A nanobody against a DUF3024 domain-containing protein

The surface that this nanobody covered on its target, a bacterial DUF3024 domain-containing protein, consisted largely of loops, with adjoining stretches of helix and strand. It offered aromatic rings, prolines and exposed backbone.

Target sequence: MTDRSTPFCGAGLFMGQRDRILEGLETLCQAHDVVVEKRGRGYSLLSRRTGAPVARLRPTDDPEKVQVLWWNGERWKDPGPFGRLTMPVDQAVEYIASEPAFWIHV

Starting nanobody: QLQLVESGGGLVQAGGSMRLSCAASGSVAGAMMGWHRQAPGKQRELVAAIVARVTIYDDSVKGRFTISRDNTKNTVYLQMNSLKVEDTAVYYCARKENPRAEQSYWGQGTQVTVSS

Predicted structure:
Amino acid sequence: MTDRSTPFCGAGLFMGQRDRILEGLETLCQAHDVVVEKRGRGYSLLSRRTGAPVARLRPTDDPEKVQVLWWNGERWKDPGPFGRLTMPVDQAVEYIASEPAFWIHV
Amino acid sequence: QLQLVESGGGLVQAGGSMRLSCAASGSVAGAMMGWHRQAPGKQRELVAAIVARVTIYDDSVKGRFTISRDNTKNTVYLQMNSLKVEDTAVYYCARKENPRAEQSYWGQGTQVTVSS
């Protein structure tokens, strides 16, 4: 499968330093075989090989925090009883990296 | 089938402390665990959560409340310090196995009443 997502991980420099979410995701992309797609106000992390959804991060009113979303097979959703699961960007990256449920289809 | 049972609620003076417990009939390790509260006439709101190694707090309780878990006892705690009348609510324990799980589990709740 040809990768067509943008921005593309592994391009070296992070362009446009105005987006803390993208900065956080670049570290994750460098450690895993995934790419980042900017969509709307947020970013989706996808398998580079298959295009399968891994996770999505959306901005919040606090520039240091993000909403974490998961793919239910049809749409990006919040994880149940926690409503909008929001946390600091670096903690969101760590959570996504460490939770197997995000990586089922990678 | 999974059961969550809250305990430790009651009446406490403002400025006081209280610890809530949530005993689960199964493992709490690796699950998403949280405490929610609902005051009369208000929507249920997240108070604190522990997800993987991350603890998350509502701004109104940060610095006063601490969530923790004891995986050997399958129990999650909420330590509440410097309690205010505004903390009065029914407190619910919540569990979800992982982000993809279909079911979320709730306890029946424990009343916390903070008197002035």
């Amino acid at each position: 499968m040809t990768d067509r997502s943008t921005p593309f991980c592994g391009a070296g420099l992070f362009m446009g330093q105005r987006d803390r979410i993208l900065e956080g995701l670049e570290t994750l992309c460098q450690a895993h075989d995934v790419v980042v797609e900017k969509r709307g106000r947020g970013y989706s992390l996808l398998s580079r090989r298959t295009g399968a959804p891994v996770a999505r991060l959306r901005p919040t009113d606090d520039p240091e925090k993000v909403q974490v979303l998961w793919w239910n097979g049809e749409r990006w959703k919040d994880p149940g009883p926690f409503g909008r699961l929001t946390m600091p960007v670096d903690q969101a990256v760590e959570y996504i990296a460490s939770e197997p449920a995000f990586w089922i289809h990678v | 089938q999974l059961q969550l049972v809250e305990s430790g609620g009651g009446l406490v003076q403002a400025g006081g402390s209280m610890r809530l417990s949530c005993a689960a009939s199964g493992s709490v390790a690796g699950a998403m665990m949280g405490w929610h509260r609902q005051a009369p006439g208000k929507q249920r709101e997240l108070v604190a959560a522990i997800v993987a190694r991350v603890t998350i707090y509502d701004d109104s309780v940060k610095g006063r409340f601490t969530i923790s878990r004891d995986n050997t006892k399958n129990t999650v705690y909420l330590q509440m310090n410097s309690l205010k009348v505004e903390d009065t609510a029914v407190y619910y324990c919540a569990r979800k196995e992982n982000p993809r799980a279909e079911q979320s589990y709730w306890g029946q709740g424990t009343q916390v009443t903070v008197s002035s």

Every structure and binding outcome here came from prediction, and none was measured. Residues were numbered sequentially along each chain, not by an antibody scheme. Each mutant was compared with its parent, the best design up to that point.

The first mutant had leucine in place of Ala94 and glycine in place of Pro99, both in CDR3. Ala94 had grazed target Pro81, while Pro99 had rested against target Trp70, Glu99 and Phe102 and made a backbone hydrogen bond to that tryptophan. In predicted binding, the mutant was inferior to the parent. No reliable pose emerged, so either a floppier loop or crowding by leucine could have been responsible.

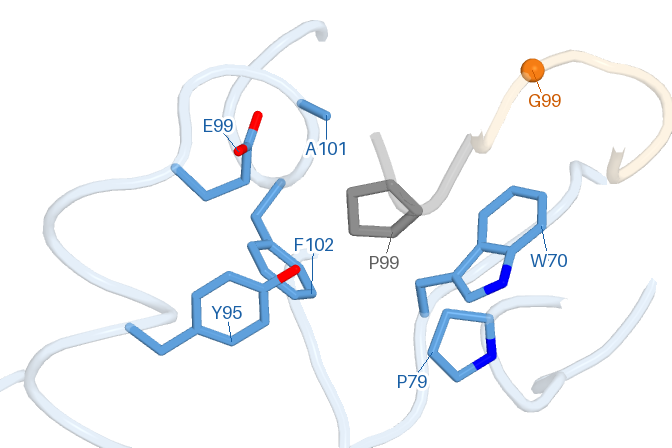
Glycine in place of Pro99, laid onto the parent's pose near target Trp70 and Phe102, with the old side chain gray, the new orange and target residues blue. The close-ups each come from a single predicted structure, whose polar contacts are dashed; the text goes by what most predictions agree on, which may be fewer bonds.

Next came valine in place of Met32 in CDR1 and methionine in place of Lys96 in CDR3. Met32 had touched target Pro79 and Phe82, and Lys96 target Gly80. Assessed computationally, this binder underperformed the parent. It could not be placed with confidence, leaving the cause unresolved.

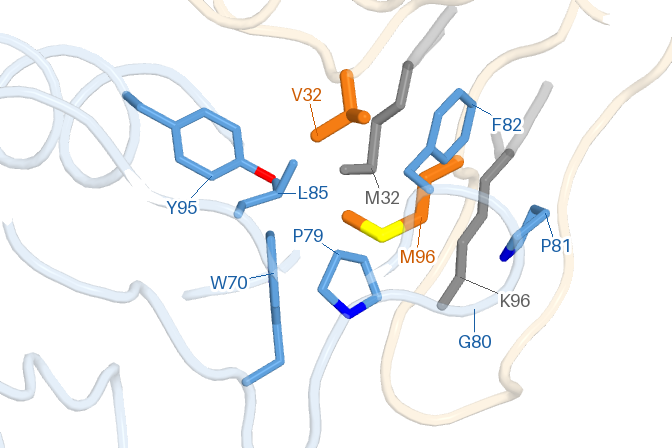
Methionine in place of Lys96 and valine in place of Met32, near target Pro79, Gly80 and Phe82.

Lysine in place of Arg53, a CDR2 residue salt-bridged to target Glu94, was paired with tyrosine in place of Lys96, beside target Gly80. The prediction was no gain and no loss, so the parent stayed. In a shifted pose, Lys53 made a backbone hydrogen bond to target Gln91, and Tyr96 lay against target Pro81 and Phe82. These gains may have offset losing the salt bridge and two hydrogen bonds elsewhere.

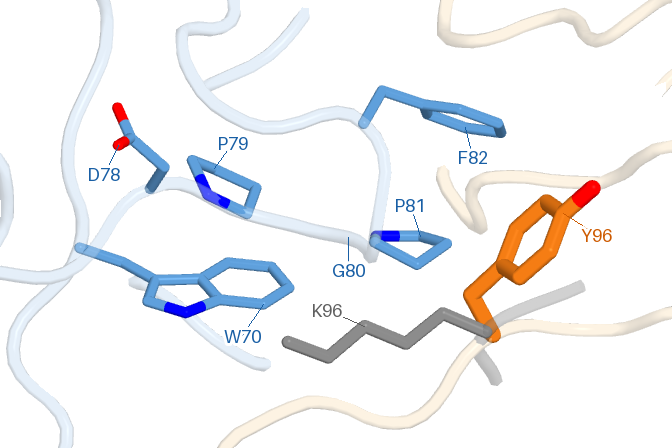
Tyrosine in place of Lys96, near target Gly80, Pro81 and Phe82.

Phenylalanine in place of Pro99 changed the residue that met target Trp70, Glu99 and Phe102. When it was introduced, the model showed tighter binding, and the mutant became the parent. The ring contacted target Trp70, Pro79, Ala101 and Phe102. Burial among these nonpolar residues probably outweighed the lost backbone hydrogen bond.

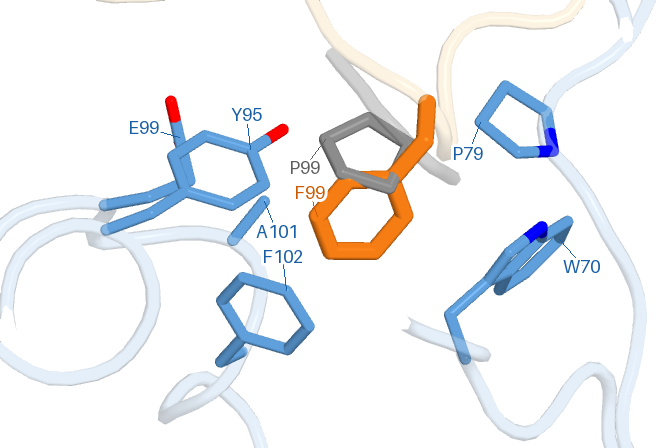
Phenylalanine in place of Pro99, near target Trp70, Pro79 and Phe102.

Phenylalanine in place of the binder's Ala101 altered a CDR3 position with no steady target contact. This mutant was predicted to bind far less tightly than the parent. It gave no dependable pose, though the added bulk may have disturbed the loop's shape.

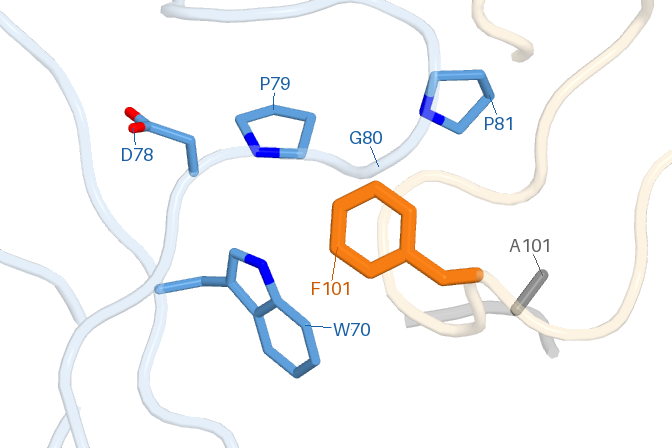
Phenylalanine in place of binder Ala101, laid onto the parent's pose near target Trp70, Asp78 and Pro79.

Tyrosine in place of Asn98 enlarged a CDR3 residue that had leaned on target Ala101. The computed effect on binding was strongly negative. Again the pose was uncertain, and perhaps the ring lacked room beside the target helix.

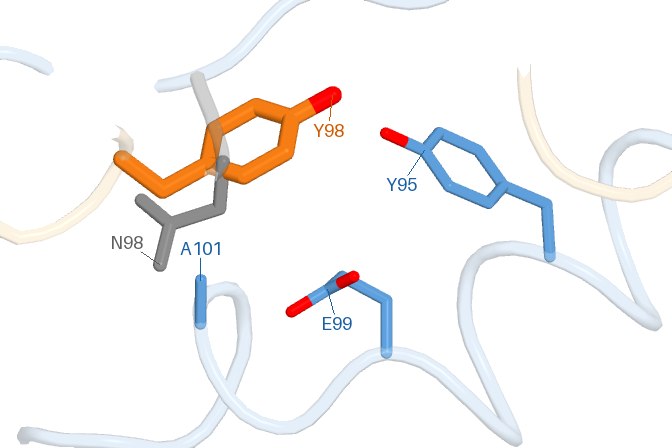
Tyrosine in place of Asn98, laid onto the parent's pose near target Tyr95, Glu99 and Ala101.

Alanine in place of Gly30 added a methyl group where CDR1 only brushed target Glu99. For binding, this presumably left the mutant on par with the parent, which was retained. The contact stayed marginal, suggesting that the methyl had little to engage.

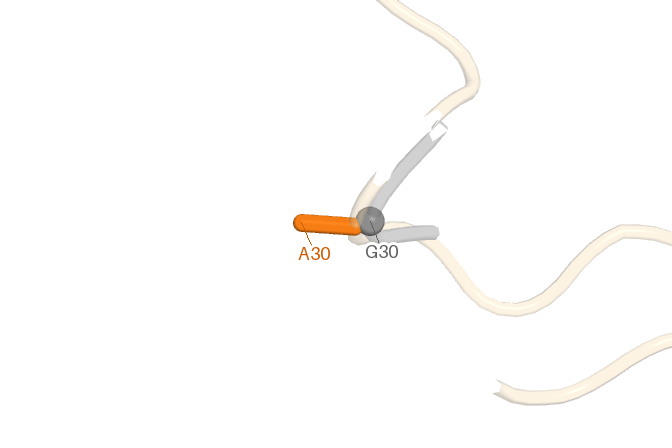
Alanine in place of Gly30, with no target residue close enough to be drawn.

Glycine in place of Arg53 came with alanine in place of Tyr57, both in CDR2. Arg53 had paired with target Glu94, whereas Tyr57 had no lasting contact. On assessment, the mutant outperformed the parent in predicted binding, and both edits were carried forward. Gly53 only skimmed target Gln91, and Ala57 target Phe82, but the pose shifted. Binder Ala52 gained a backbone hydrogen bond to target Gln91, while binder Leu46 and Val54 reached target Pro81 and Leu85, respectively. Removing bulk may have let CDR2 settle more favorably, although neither edit could be credited alone.

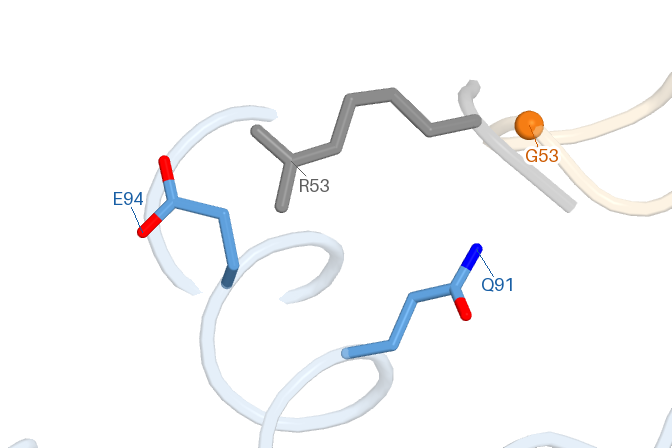
Glycine in place of Arg53, near target Gln91 and Glu94.

Isoleucine in place of Asn98 was combined with threonine in place of Phe99. Both old residues had touched target Ala101, and the ring also met target Trp70, Pro79, Tyr95 and Phe102. This mutant was dropped, as it was predicted to bind far worse. No trustworthy pose was found. Losing the ring was a plausible cause, but isoleucine may have contributed.

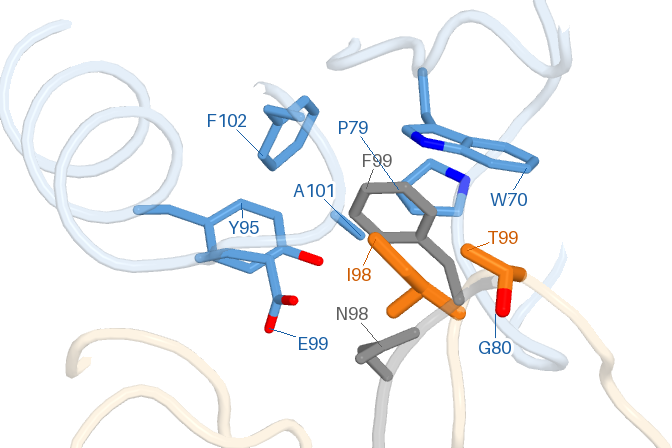
Isoleucine in place of Asn98 and threonine in place of Phe99, near target Trp70, Ala101 and Phe102.

Another mutant carried proline in place of Phe99, at that same aromatic patch, and serine in place of Glu102, which made no stable contact. With these introduced, the model showed looser binding. Proline regained its backbone hydrogen bond to target Trp70 but missed target Pro79, Tyr95 and Phe102, and Ser102 remained unengaged. This agreed with the earlier preference for the ring.

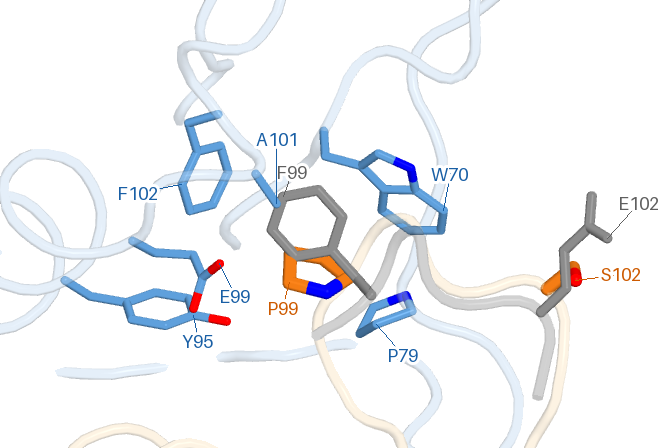
Proline in place of Phe99 and serine in place of Glu102, with target Trp70, Glu99 and Ala101.

Glycine in place of Ala52 was tried with methionine in place of Arg100. Ala52 had hydrogen-bonded to target Gln91 and touched target Tyr95. Arg100 had lain along target Trp70, Ala101 and Ile104, hydrogen-bonding to the target backbone at Trp71 and Ala101. The mutant was expected to bind much less tightly than the parent. The pose moved, and Gly52 scarcely reached target Tyr95. Methionine preserved the packing but lacked arginine's hydrogen-bond donors, a likely source of the loss.

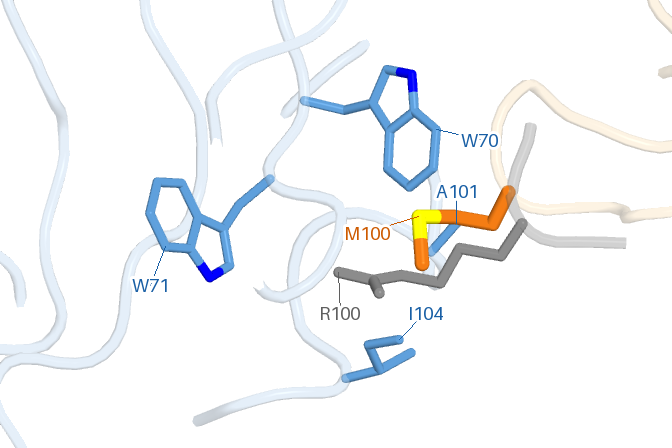
Methionine in place of Arg100, near target Trp70, Trp71, Ala101 and Ile104.

Tryptophan in place of Val54 enlarged a CDR2 residue that had sat against target Leu85 and Met87. The modelled effect on binding was negative. Tryptophan reached target Lys65, Met87 and Pro88 and hydrogen-bonded to the backbone of target Thr86, but binder Ala52 lost its bond to target Gln91, and binder Leu46 and Ile56 lost packing. Accommodating the ring apparently cost more than it returned.

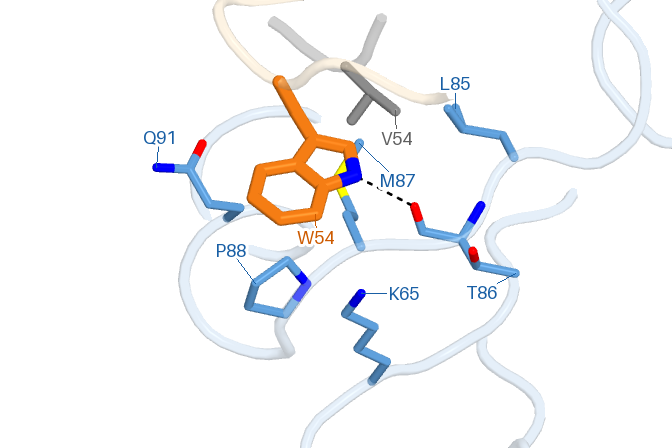
Tryptophan in place of Val54, near target Lys65, Thr86, Met87 and Pro88.

Glycine in place of Ala52 was then paired with glutamine in place of Ile56. Ala52 had engaged target Gln91 and Tyr95, and Ile56 target Pro81 and Phe82. In predicted binding, the mutant was superior to the parent and replaced it. Gly52 kept the backbone hydrogen bond, while Gln56 lay against target Phe82 and Leu85 and hydrogen-bonded to the backbone of target Arg84. Binder Val51 also gained target Pro79 and Gly80. An amide that could both pack and bond plausibly suited this loop, though glycine's share was unknown.

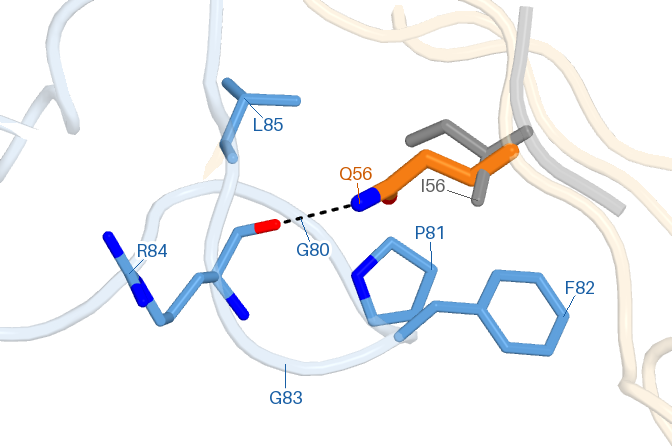
Glutamine in place of Ile56, near target Phe82, Arg84 and Leu85.

Glycine in place of Ala49 accompanied tryptophan in place of Val51, both in CDR2. Ala49 had touched target Pro81, and Val51 target Pro79, Gly80 and Leu85. In the computed assessment, this binder greatly underperformed the parent. Gly49 made little contact. Trp51 hydrogen-bonded to target Tyr95, but binder Gly52, Gln56 and Arg100 each lost a hydrogen bond, suggesting that the ring pushed them out of register.

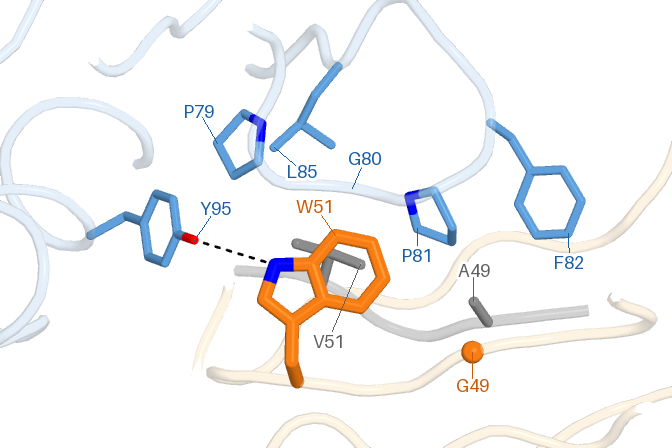
Tryptophan in place of Val51 and glycine in place of Ala49, near target Pro81, Leu85 and Tyr95.

Isoleucine in place of both Val51 and Val54 added one carbon to each. The valines had shared target Leu85, the first also touching target Pro79 and Gly80 and the second target Met87. This mutant was set aside, with worse predicted binding. Both isoleucines kept the same partners, so the contacts did not explain the result.

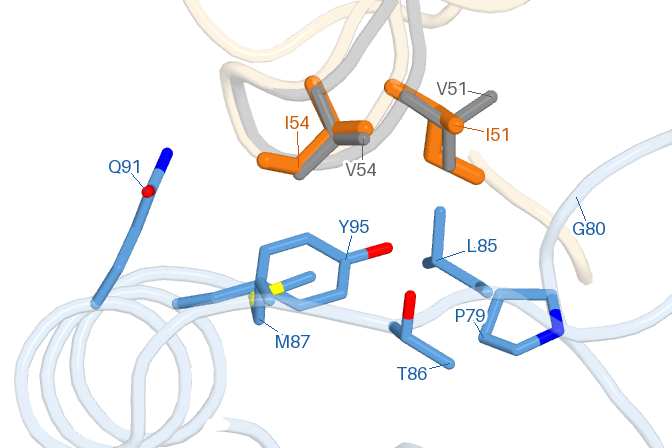
Isoleucine in place of Val51 and Val54, near target Pro79, Leu85 and Met87.

Methionine in place of Val51 came with histidine in place of Asp58. Val51 had met target Pro79, Gly80 and Leu85, and Asp58 target Phe82. Introducing the pair gave much looser modelled binding. His58 kept its partner, but Met51 traded target Pro79 for Tyr95, and binder Gly52 lost its bond to target Gln91. The longer side chain may have displaced the CDR2 backbone.

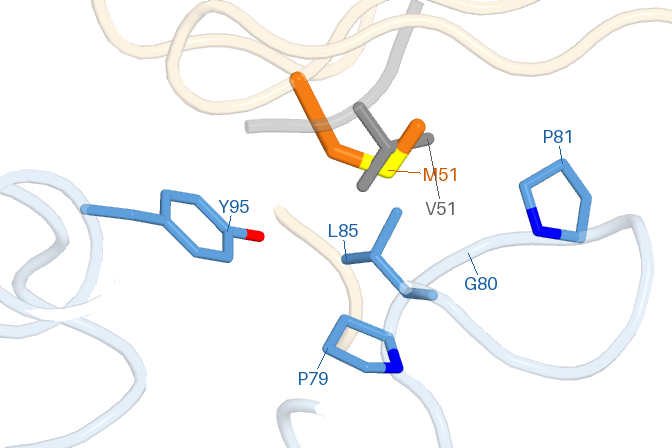
Methionine in place of Val51, near target Gly80, Leu85 and Tyr95.

The best design therefore carried glycine in place of both Ala52 and Arg53, glutamine in place of Ile56, alanine in place of Tyr57 and phenylalanine in place of Pro99. It had a confidently modelled interface and was predicted to bind far better than the starting nanobody.

Final sequence: QLQLVESGGGLVQAGGSMRLSCAASGSVAGAMMGWHRQAPGKQRELVAAIVGGVTQADDSVKGRFTISRDNTKNTVYLQMNSLKVEDTAVYYCARKENFRAEQSYWGQGTQVTVSS

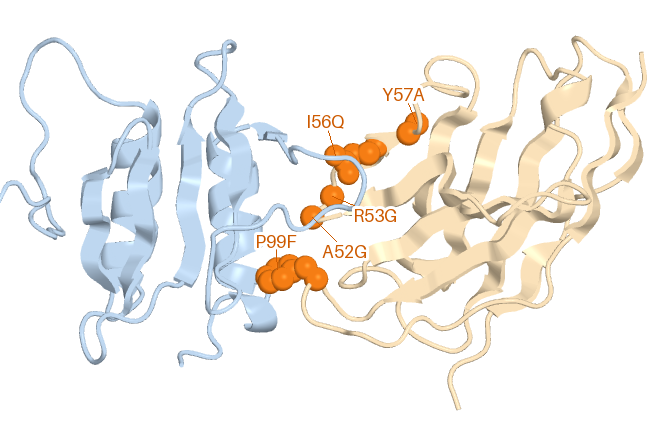
The whole final complex, with the target pale blue, the binder pale orange and side chains that differ from the start as orange spheres.

In the binder's CDR3, the predictions favored an aromatic ring at position 99, set among target Trp70, Pro79, Ala101 and Phe102. It was flanked by a compact asparagine at 98 and an arginine at 100 that both packed and hydrogen-bonded to target backbone. In CDR2, they favored small hydrophobic valines at 51 and 54 around target Leu85, glycines at 52 and 53 with backbone bonds to target Gln91, and glutamine at 56 reaching the backbone of target Arg84. Binder Leu46, Ala49 and Asp58 covered target Pro81 and Phe82. Several of these preferences rested on paired edits.

The predictions disfavored extra bulk at binder positions 51, 54, 98 and 101, and mutants that gave up Phe99 or Arg100. New contacts from a larger side chain generally did not pay when existing hydrogen bonds were lost in exchange.